Side-chain replacements in an antibody against an ArsR family regulator

A tyrosine on one of the target's helices offers a binder both an aromatic face and a hydroxyl, with leucine, serine, arginine and glutamate close by. The target is an ArsR family transcriptional regulator, and the binder is an antibody Fv. Every structure and binding effect here is predicted by computer, not measured in a laboratory.

Target sequence: MVRDSSREEDPPSVGDVLDALADDDARRIVTALSEPKTASDISEECDIPLSTTYRKLELLTDASLLSESTDIRRDGQHTTRYSVSFETVTVSIDEEDDREFEVDFTRPERTRDERLADLWSELREET

Starting antibody: VH: EVQLQQSGAELVRPGASVKLSCTASGFTSSNLNIHWVKQRPEQGLEWIGRIDTGIDDIRYAPKFQDKATITADTSSNTAYLQLSSLTSEDTAVYYCTRPRGSSSYYLLYWGQGTTLTVSS VL: DIQMTQTTSSLSASLGDRVTISCRASQDVEALLNWYQQKPDGTVKLLIYYVDFLDSGVPSRFSGSGSGTDYSLTISNLEQEDIATYFCQQGRLFPYTFGGGTKVEIK

The two are predicted to dock like this:
């Protein structure tokens, strides 16, 4: 089953985004996510302790910089895969809204293969 | 502010059923991710199960599979724990609790607990 | 299921003491190990999540450590308000499971 992380919620604050990107370990994690990976994979590949990895993944997800896909199997095992949810992050001052900082994301497009894989995974969970 | 408010104490007879409630407020998401935890006197905490409406998943600990039914009403932000065929073993405090999000593997917000007493 | 064991069910210590509470899992919990404090009135609060991160507002005298199957919670300078029962919990696998608890009392 795929968690729908594109669901409309309050946008992350500029502070949350900047705090996440200022963190060295968090940036290393983003760089390592050329494809969806689990926290264990990330911890091993980045040489970051697993507890720290979970904390940084939470930081990044709260800033809307990562998407999550969680599979909970019949045996109770959780498997969450993280992927980068943006191509660019733009921080600007909005000239029309009292010059407040704002953050805008551009998102990577999903390929046909990725959309099909999501559909197959979703169908398998329902059966 | 974030809160989980549980229903009041219950005194019931053996063989009956009871339905406990847990109402969430102060959360930004309309999804409910509510776990239920049992604590008998002088015993530890036992995880009963969880409903997560964001991923349409309900899970029970095997021990509670035939005892407990967890449901939710997202329009009222309320989760329910129904316990059936009550015995003295069901006398306990029942907590509802919630992680930060669906991918958080810790229980952050806790209700105040509901005391259930099963007595003849 | 993952069994969580706290071998010490209760302990008594003096104010200002350093107290360490152990927790062992029957299999690797992959750093998904959390600690909860239950006050005598029944109130339960998250204390530490993912081994060693303090929840907001938790005093810095609390710390966690461990990996794999062996974990501990340390109170570096025991205070009166720390009288409580402490539970570890694994979040790797449903059903979530808790240790049996360690009750801390002041001599």
């Amino acid at each position: 089953m795929v968690r729908d992380s594109s669901r409309e919620e309050d946008p992350p604050s500029v502070g949350d985004v900047l705090d996440a990107l200022a963190d060295d370990d968090a940036r290393r994690i983003v760089t390592a996510l050329s494809e969806p990976k689990t926290a264990s994979d990330i911890s091993e590949e980045c040489d970051i302790p697993l507890s720290t990895t979970y904390r940084k993944l939470e930081l990044l997800t709260d800033a809307s910089l990562l998407s999550e896909s969680t599979d909970i199997r019949r045996d109770g095992q959780h498997t969450t895969r993280y992927s980068v949810s943006f191509e660019t992050v733009t921080v600007s001052i909005d000239e029309e809204d009292d010059r407040e900082f704002e953050v805008d994301f551009t998102r990577p497009e999903r390929t046909r293969d990725e959309r099909l894989a999501d559909l197959w995974s979703e169908l398998r969970e329902e059966t | 502010e974030v809160q989980l408010q549980q229903s009041g104490a219950e005194l019931v007879r053996p063989g009956a059923s009871v339905k406990l409630s847990c109402t969430a407020s102060g959360f930004t998401s309309s999804n409910l991710n509510i776990h239920w935890v049992k604590q008998r006197p002088e015993q530890g905490l036992e995880w009963i199960g969880r409903i997560d409406t964001g991923i349409d998943d309900i899970r029970y600990a095997p021990k509670f599979q035939d005892k407990a039914t967890i449901t939710a009403d997202t329009s009222s932000n309320t989760a329910y724990l129904q316990l059936s065929s009550l015995t003295s073993e069901d006398t306990a405090v029942y907590y509802c609790t919630r992680p930060r999000g669906s991918s958080s593997y810790y229980l952050l917000y806790w209700g105040q607990g509901t005391t259930l007493t099963v007595s003849s | 299921d993952i069994q969580m064991t706290q071998t010490t069910s209760s302990l008594s210590a003096s104010l200002g003491d350093r107290v360490t509470i152990s927790c062992r899992a029957s299999q690797d919990v992959e750093a998904l190990l959390n600690w909860y404090q239950q006050k005598p009135d029944g109130t339960v609060k998250l204390l530490i999540y993912y081994v060693d991160f303090l929840d907001s507002g938790v005093p810095s005298r609390f710390s966690g450590s461990g990996s794999g199957t062996d974990y501990s919670l340390t109170i570096s300078n025991l205070e009166q308000e720390d009288i409580a029962t402490y539970f570890c919990q694994q979040g790797r696998l449903f059903p979530y499971t808790f240790g049996g608890g360690t009750k801390v009392e002041i001599k």

Numbering runs sequentially along each chain. Antibody residues are marked heavy or light, and unmarked residues belong to the target. Each trial alters the reference, the best design so far, and is compared with it.

1. What do heavy p.Arg59Lys + p.Ser104Thr do? Result: The modelled interaction is essentially unchanged, and the starting design remains the reference. In CDR-H2, lysine still rests against Ile72 but lacks arginine's hydrogen bonds to the Ile72 and Arg73 backbone. In CDR-H3, threonine loses serine's bond to Glu58. The contacts do not explain why these losses go unpenalized.

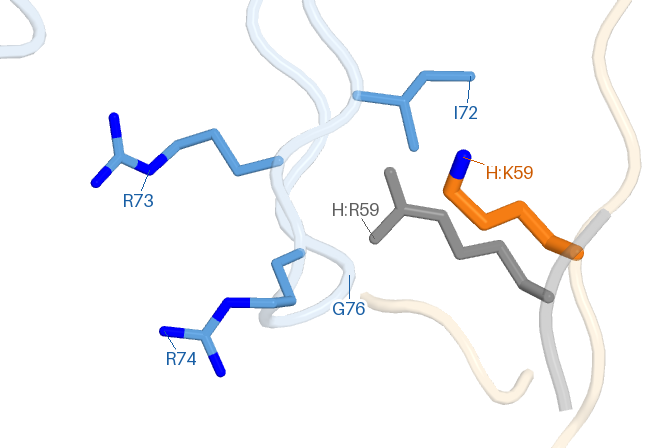
Heavy p.Arg59Lys near target Ile72 and Arg73, with the old side chain gray, the new one orange and target residues blue. Dashes in these pictures mark polar contacts in a single prediction; some don't hold up in repeat predictions, and the text doesn't count them.

2. How do light p.Asp52Glu + p.Arg92Leu fare? Result: The modelled interaction gets stronger, and both enter the reference. In CDR-L2, aspartate only grazed Ser51, whereas the longer glutamate hydrogen-bonds to it. Light Tyr50 also gains contact with Arg55. Position 92 in CDR-L3 stays marginal, so glutamate's reach is a plausible cause, though the pair is not separated.

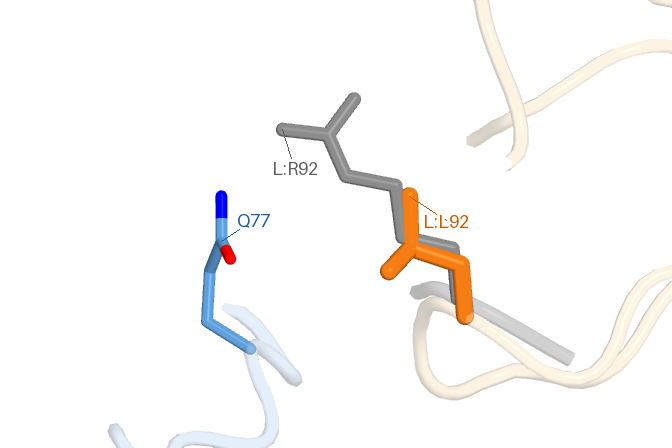
Light p.Arg92Leu near target Gln77.

3. What follows from light p.Val51Thr? Result: It scores above the reference and is carried forward. This CDR-L2 valine had no steady contact in the reference, and the similarly shaped but polar threonine only brushes Ser51. The benefit may be indirect: the pose shifts, bringing light Glu30 against Leu50 and Tyr54 and light Glu52 against Ser51, while light Phe94 leaves His78.

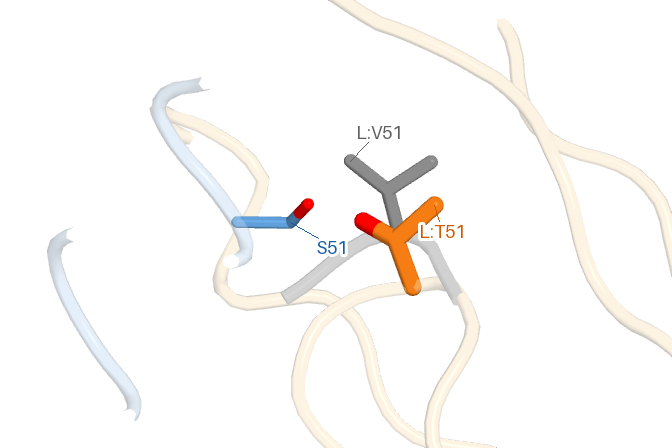
Light p.Val51Thr beside target Ser51.

4. What about heavy p.Ser104Ala + light p.Tyr50Gln? Result: The modelled interaction gets much weaker. The CDR-L2 tyrosine lay against Tyr54, Arg55 and Glu58, while glutamine keeps only Tyr54. Both replacements remove a hydroxyl that bonded to Glu58. Since heavy position 104 lost that bond without evident cost in trial 1, the missing tyrosine is the likelier cause.

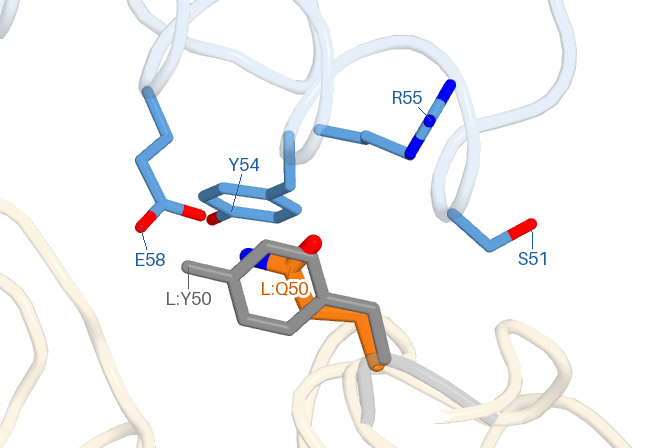
Light p.Tyr50Gln with target Tyr54, Arg55 and Glu58.

5. How does light p.Phe53Asn compare? Result: This design scores far below the reference. The CDR-L2 phenylalanine covered Ser51, Thr52 and Arg55. Asparagine touches only Arg55, adding a hydrogen bond there, and the shifted pose draws light Glu30 off Leu50 and Tyr54. A polar bond apparently cannot substitute for the ring's broad surface.

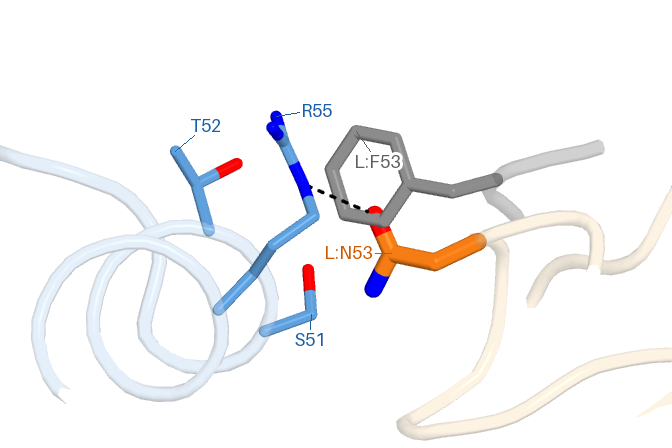
Light p.Phe53Asn facing target Ser51, Thr52 and Arg55.

6. What happens with heavy p.Tyr106Ile + light p.Tyr49Met? Result: A much weaker modelled interaction follows. The CDR-H3 tyrosine pressed against Glu58 and hydrogen-bonded to it, but isoleucine has no hydroxyl and hardly reaches it. The light framework position makes only slight contact before and after. Heavy Ser104 also loses its Glu58 bond, so poorer pairing of that carboxylate may explain the drop.

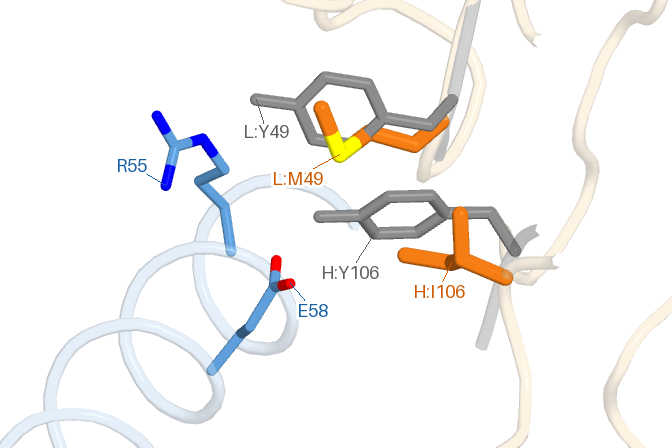
Heavy p.Tyr106Ile + light p.Tyr49Met near target Arg55 and Glu58.

7. Where do heavy p.Ile55Leu + light p.Tyr50Pro land? Result: They score below the reference. Heavy position 55, in CDR-H2, has no steady contact either way. Proline meets Ser51 in place of Tyr54, Arg55 and Glu58, and the pose shifts. Light Tyr49 engages Arg55, but this apparently does not make up for the lost ring and hydroxyl.

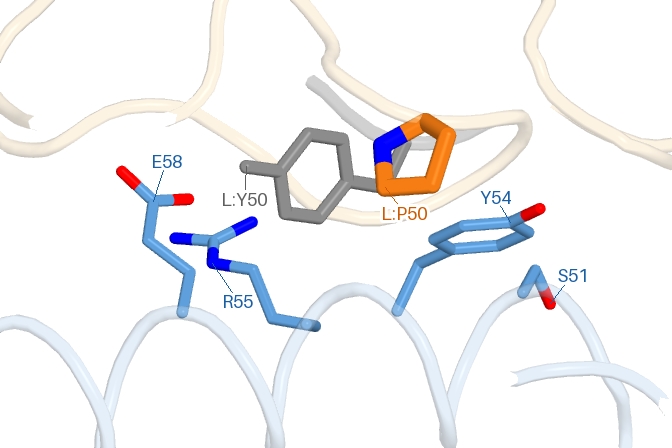
Light p.Tyr50Pro with target Ser51, Tyr54, Arg55 and Glu58.

8. What is the effect of heavy p.Gly54His + light p.Glu52Ser? Result: The modelled interaction weakens sharply. Where the CDR-H2 glycine made no steady contact, histidine bonds to the Glu8 backbone and leans on Glu9. The short serine, however, loses glutamate's hydrogen bond and packing with Ser51. That loss could be responsible, as could bulk at a former glycine.

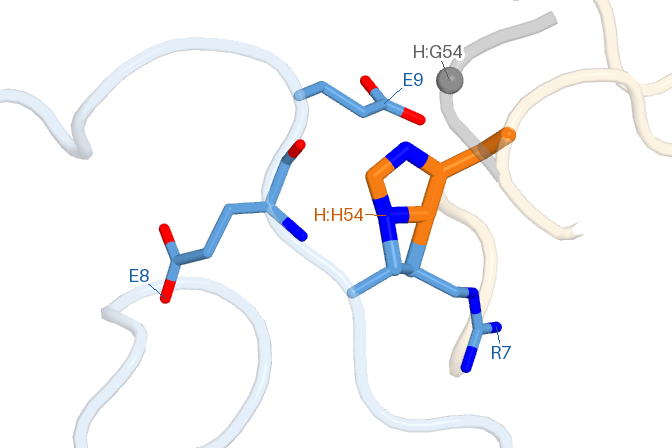
Heavy p.Gly54His beside target Arg7, Glu8 and Glu9.

9. How do light p.Tyr49Phe + p.Tyr50Trp perform? Result: The pair scores far below the reference. Phenylalanine lies closer against Arg55, and tryptophan still covers Tyr54, Arg55 and Glu58 but lacks tyrosine's bond to Glu58. The pose shifts, heavy Ser104 also loses Glu58, and heavy Arg100 nears the like-charged Arg55. Aromatic surface alone seems insufficient here.

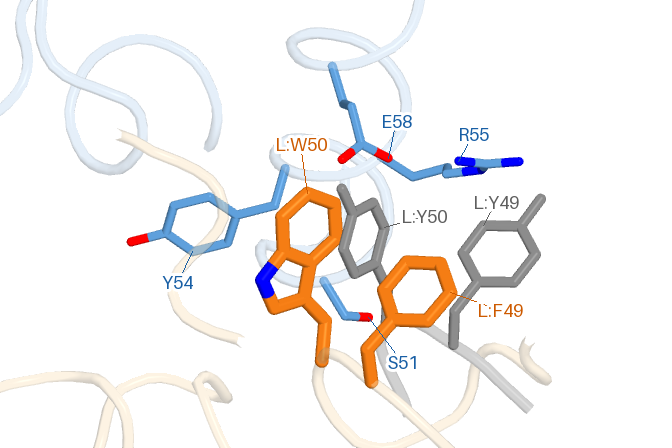
Light p.Tyr49Phe + p.Tyr50Trp with target Tyr54, Arg55 and Glu58.

10. What comes of heavy p.Thr28Gly + light p.Tyr49Phe? Result: The modelled interaction gets weaker. The CDR-H1 position only skims Asp10 with either residue, and phenylalanine again gains packing with Arg55. These contacts do not explain the decline. The milder loss than in trial 9 hints that tryptophan contributed there.

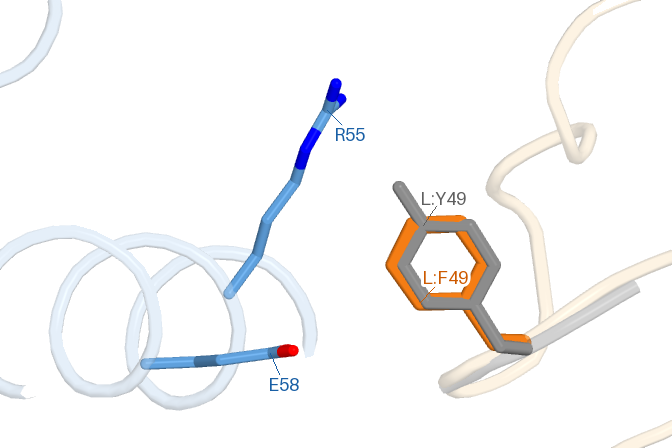
Light p.Tyr49Phe near target Arg55 and Glu58.

11. What does light p.Ala31Leu do? Result: It scores far below the reference. The CDR-L1 alanine fitted against Leu50 and Ser51, whereas the leucine variant cannot be placed reliably on the target. The space may suit only a small side chain, though an uncertain structure cannot confirm crowding.

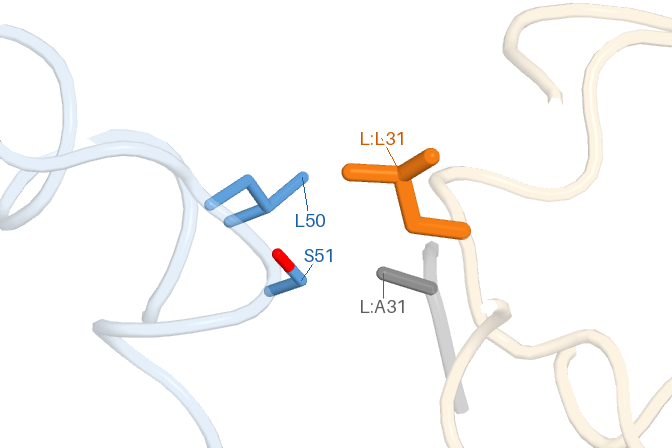
Light p.Ala31Leu beside target Leu50 and Ser51.

12. How do heavy p.Asn31Asp + p.Tyr105Gly compare? Result: They weaken the modelled interaction. In CDR-H1, asparagine's bond to the Glu8 backbone gives way to a negative charge near Glu9. In CDR-H3, glycine loses tyrosine's bond to Glu68. The pose shifts, and either repulsion or the missing side chain could account for the loss.

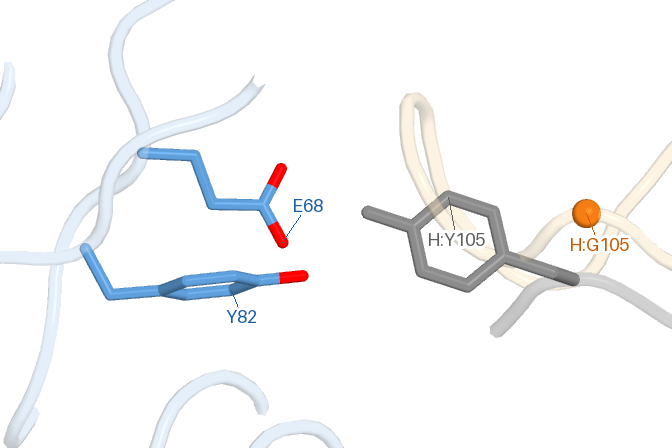
Heavy p.Tyr105Gly near target Glu68 and Tyr82.

13. What happens with heavy p.Ile55Lys + p.Tyr105Arg? Result: The modelled interaction gets stronger, and both join the reference. Arginine hydrogen-bonds to Tyr82, where tyrosine bonded to Glu68, and heavy Ser103 trades Glu68 for bonds to Asp62. Lysine, like isoleucine, makes no steady contact. Added positive charge may suit this acidic surface, but neither replacement can be credited alone.

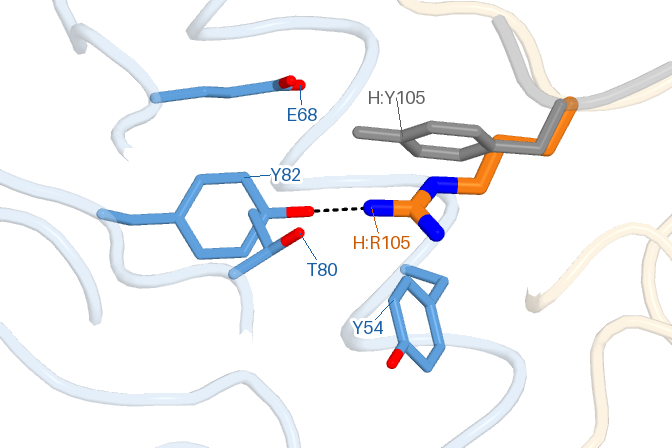
Heavy p.Tyr105Arg with target Tyr54, Glu68, Thr80 and Tyr82.

14. How does light p.Glu30Lys fare? Result: It scores below the reference. The CDR-L1 glutamate lay against Leu50 and Tyr54 and hydrogen-bonded to the latter. Lysine keeps only Leu50, and heavy Ser103 loses a backbone bond to Asp62. The Tyr54 hydroxyl seems to favor an acceptor here, which lysine's side chain cannot supply.

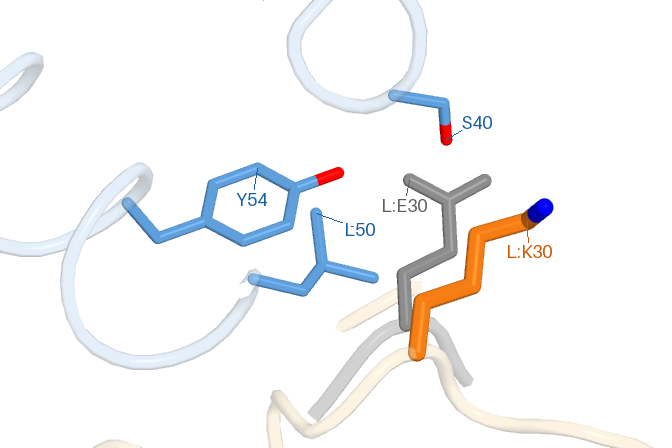
Light p.Glu30Lys beside target Leu50 and Tyr54.

15. What follows from heavy p.Gly101Arg + p.Arg105Tyr? Result: The modelled interaction gets weaker. In CDR-H3, the new arginine forms a salt bridge with Asp62, which glycine only grazed. The restored tyrosine meets Tyr54 and bonds to Thr80 and Tyr82. Yet the pose shifts, detaching heavy Ser29 and Ser30 from Asp10 and heavy Ser103 from Thr61, which may outweigh the local gains.

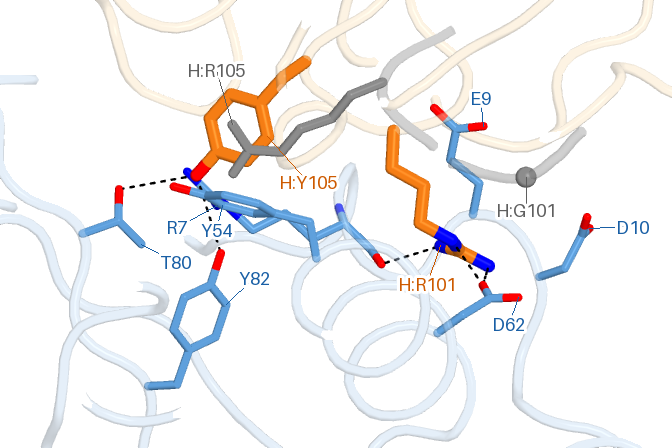
Heavy p.Gly101Arg + p.Arg105Tyr with target Tyr54, Asp62, Thr80 and Tyr82.

16. Where do heavy p.Lys55Arg + p.Gly101Ser land? Result: They score about level with the reference, which is retained. Arginine forms salt bridges with Glu9 and Glu68 that lysine lacked, and serine bonds to Asp62, while heavy Ser103 loses its backbone bond there. Exposed polar contacts may gain little because they displace equally good contacts with water.

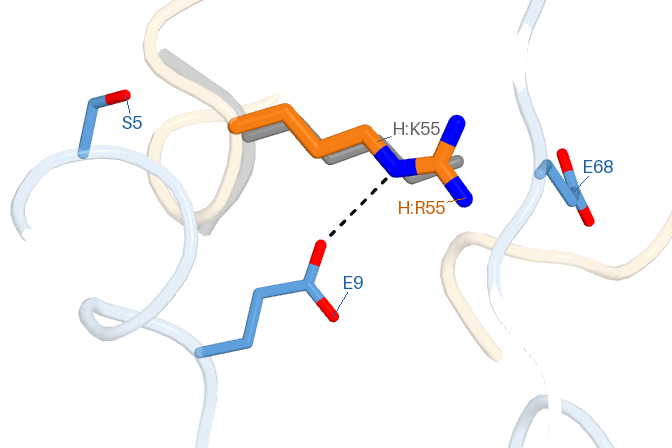
Heavy p.Lys55Arg near target Glu9 and Glu68.

17. What is the effect of light p.Glu30Gly + p.Glu52Gly? Result: The modelled interaction gets far weaker. The glutamates supplied packing and hydrogen bonds, light Glu30 at Tyr54 and light Glu52 at Ser51. The first glycine only skims Leu50 and Tyr54, and the second has no steady contact. Lost reach probably matters, and added loop flexibility may too.

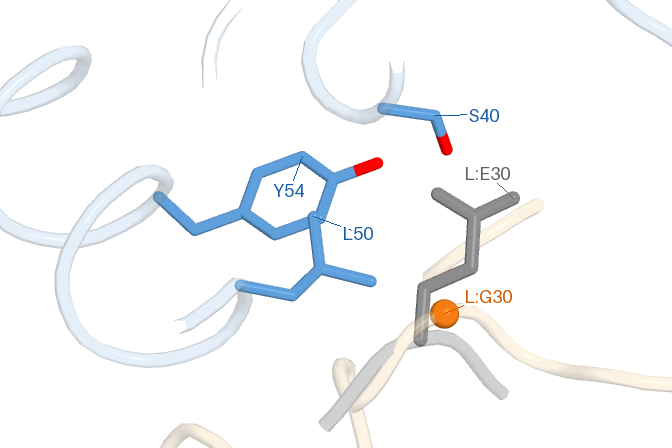
Light p.Glu30Gly beside target Leu50 and Tyr54.

The best design is the reference from trial 13, carrying light p.Val51Thr + p.Asp52Glu + p.Arg92Leu and heavy p.Ile55Lys + p.Tyr105Arg. Its modelled interaction is far stronger than the starting antibody's, and its interface is predicted with confidence.

Final antibody: VH: EVQLQQSGAELVRPGASVKLSCTASGFTSSNLNIHWVKQRPEQGLEWIGRIDTGKDDIRYAPKFQDKATITADTSSNTAYLQLSSLTSEDTAVYYCTRPRGSSSRYLLYWGQGTTLTVSS VL: DIQMTQTTSSLSASLGDRVTISCRASQDVEALLNWYQQKPDGTVKLLIYYTEFLDSGVPSRFSGSGSGTDYSLTISNLEQEDIATYFCQQGLLFPYTFGGGTKVEIK

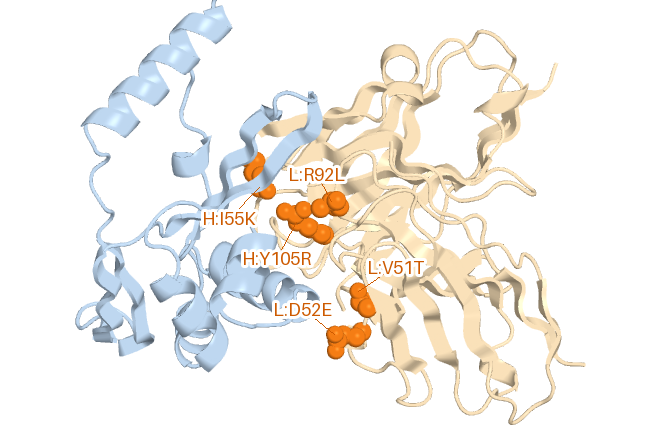
The final complex, with the target pale blue, the antibody pale orange and side chains that differ from the start as orange spheres.

What does this target want from a binder? The predictions favor close coverage of the helix from Leu50 to Asp62. On the light chain, that means a small alanine at 31, tyrosine at 50, phenylalanine at 53, and glutamates at 30 and 52 to reach Tyr54 and Ser51. Threonine is preferred to valine at light 51. Light Leu32 adds packing against Tyr54, and light Tyr49 against Arg55.

On the heavy chain, the favored design offers hydroxyls to acidic residues: Tyr106 and Ser104 of CDR-H3 to Glu58, and heavy Ser103 to Asp62. Heavy Arg105 reaches Tyr82, while heavy Ser29 and Ser30 hold Asp10. Support for the heavy positions is less direct, since all heavy replacements came in pairs.

The predictions argue against bulk at light 31, lysine at light 30, shortening the two light glutamates, and giving up the ring at light 53 or the tyrosines at light 50 and heavy 106. Extra hydrogen bonds or salt bridges are no assurance of stronger predicted binding, especially when they disturb contacts already in place.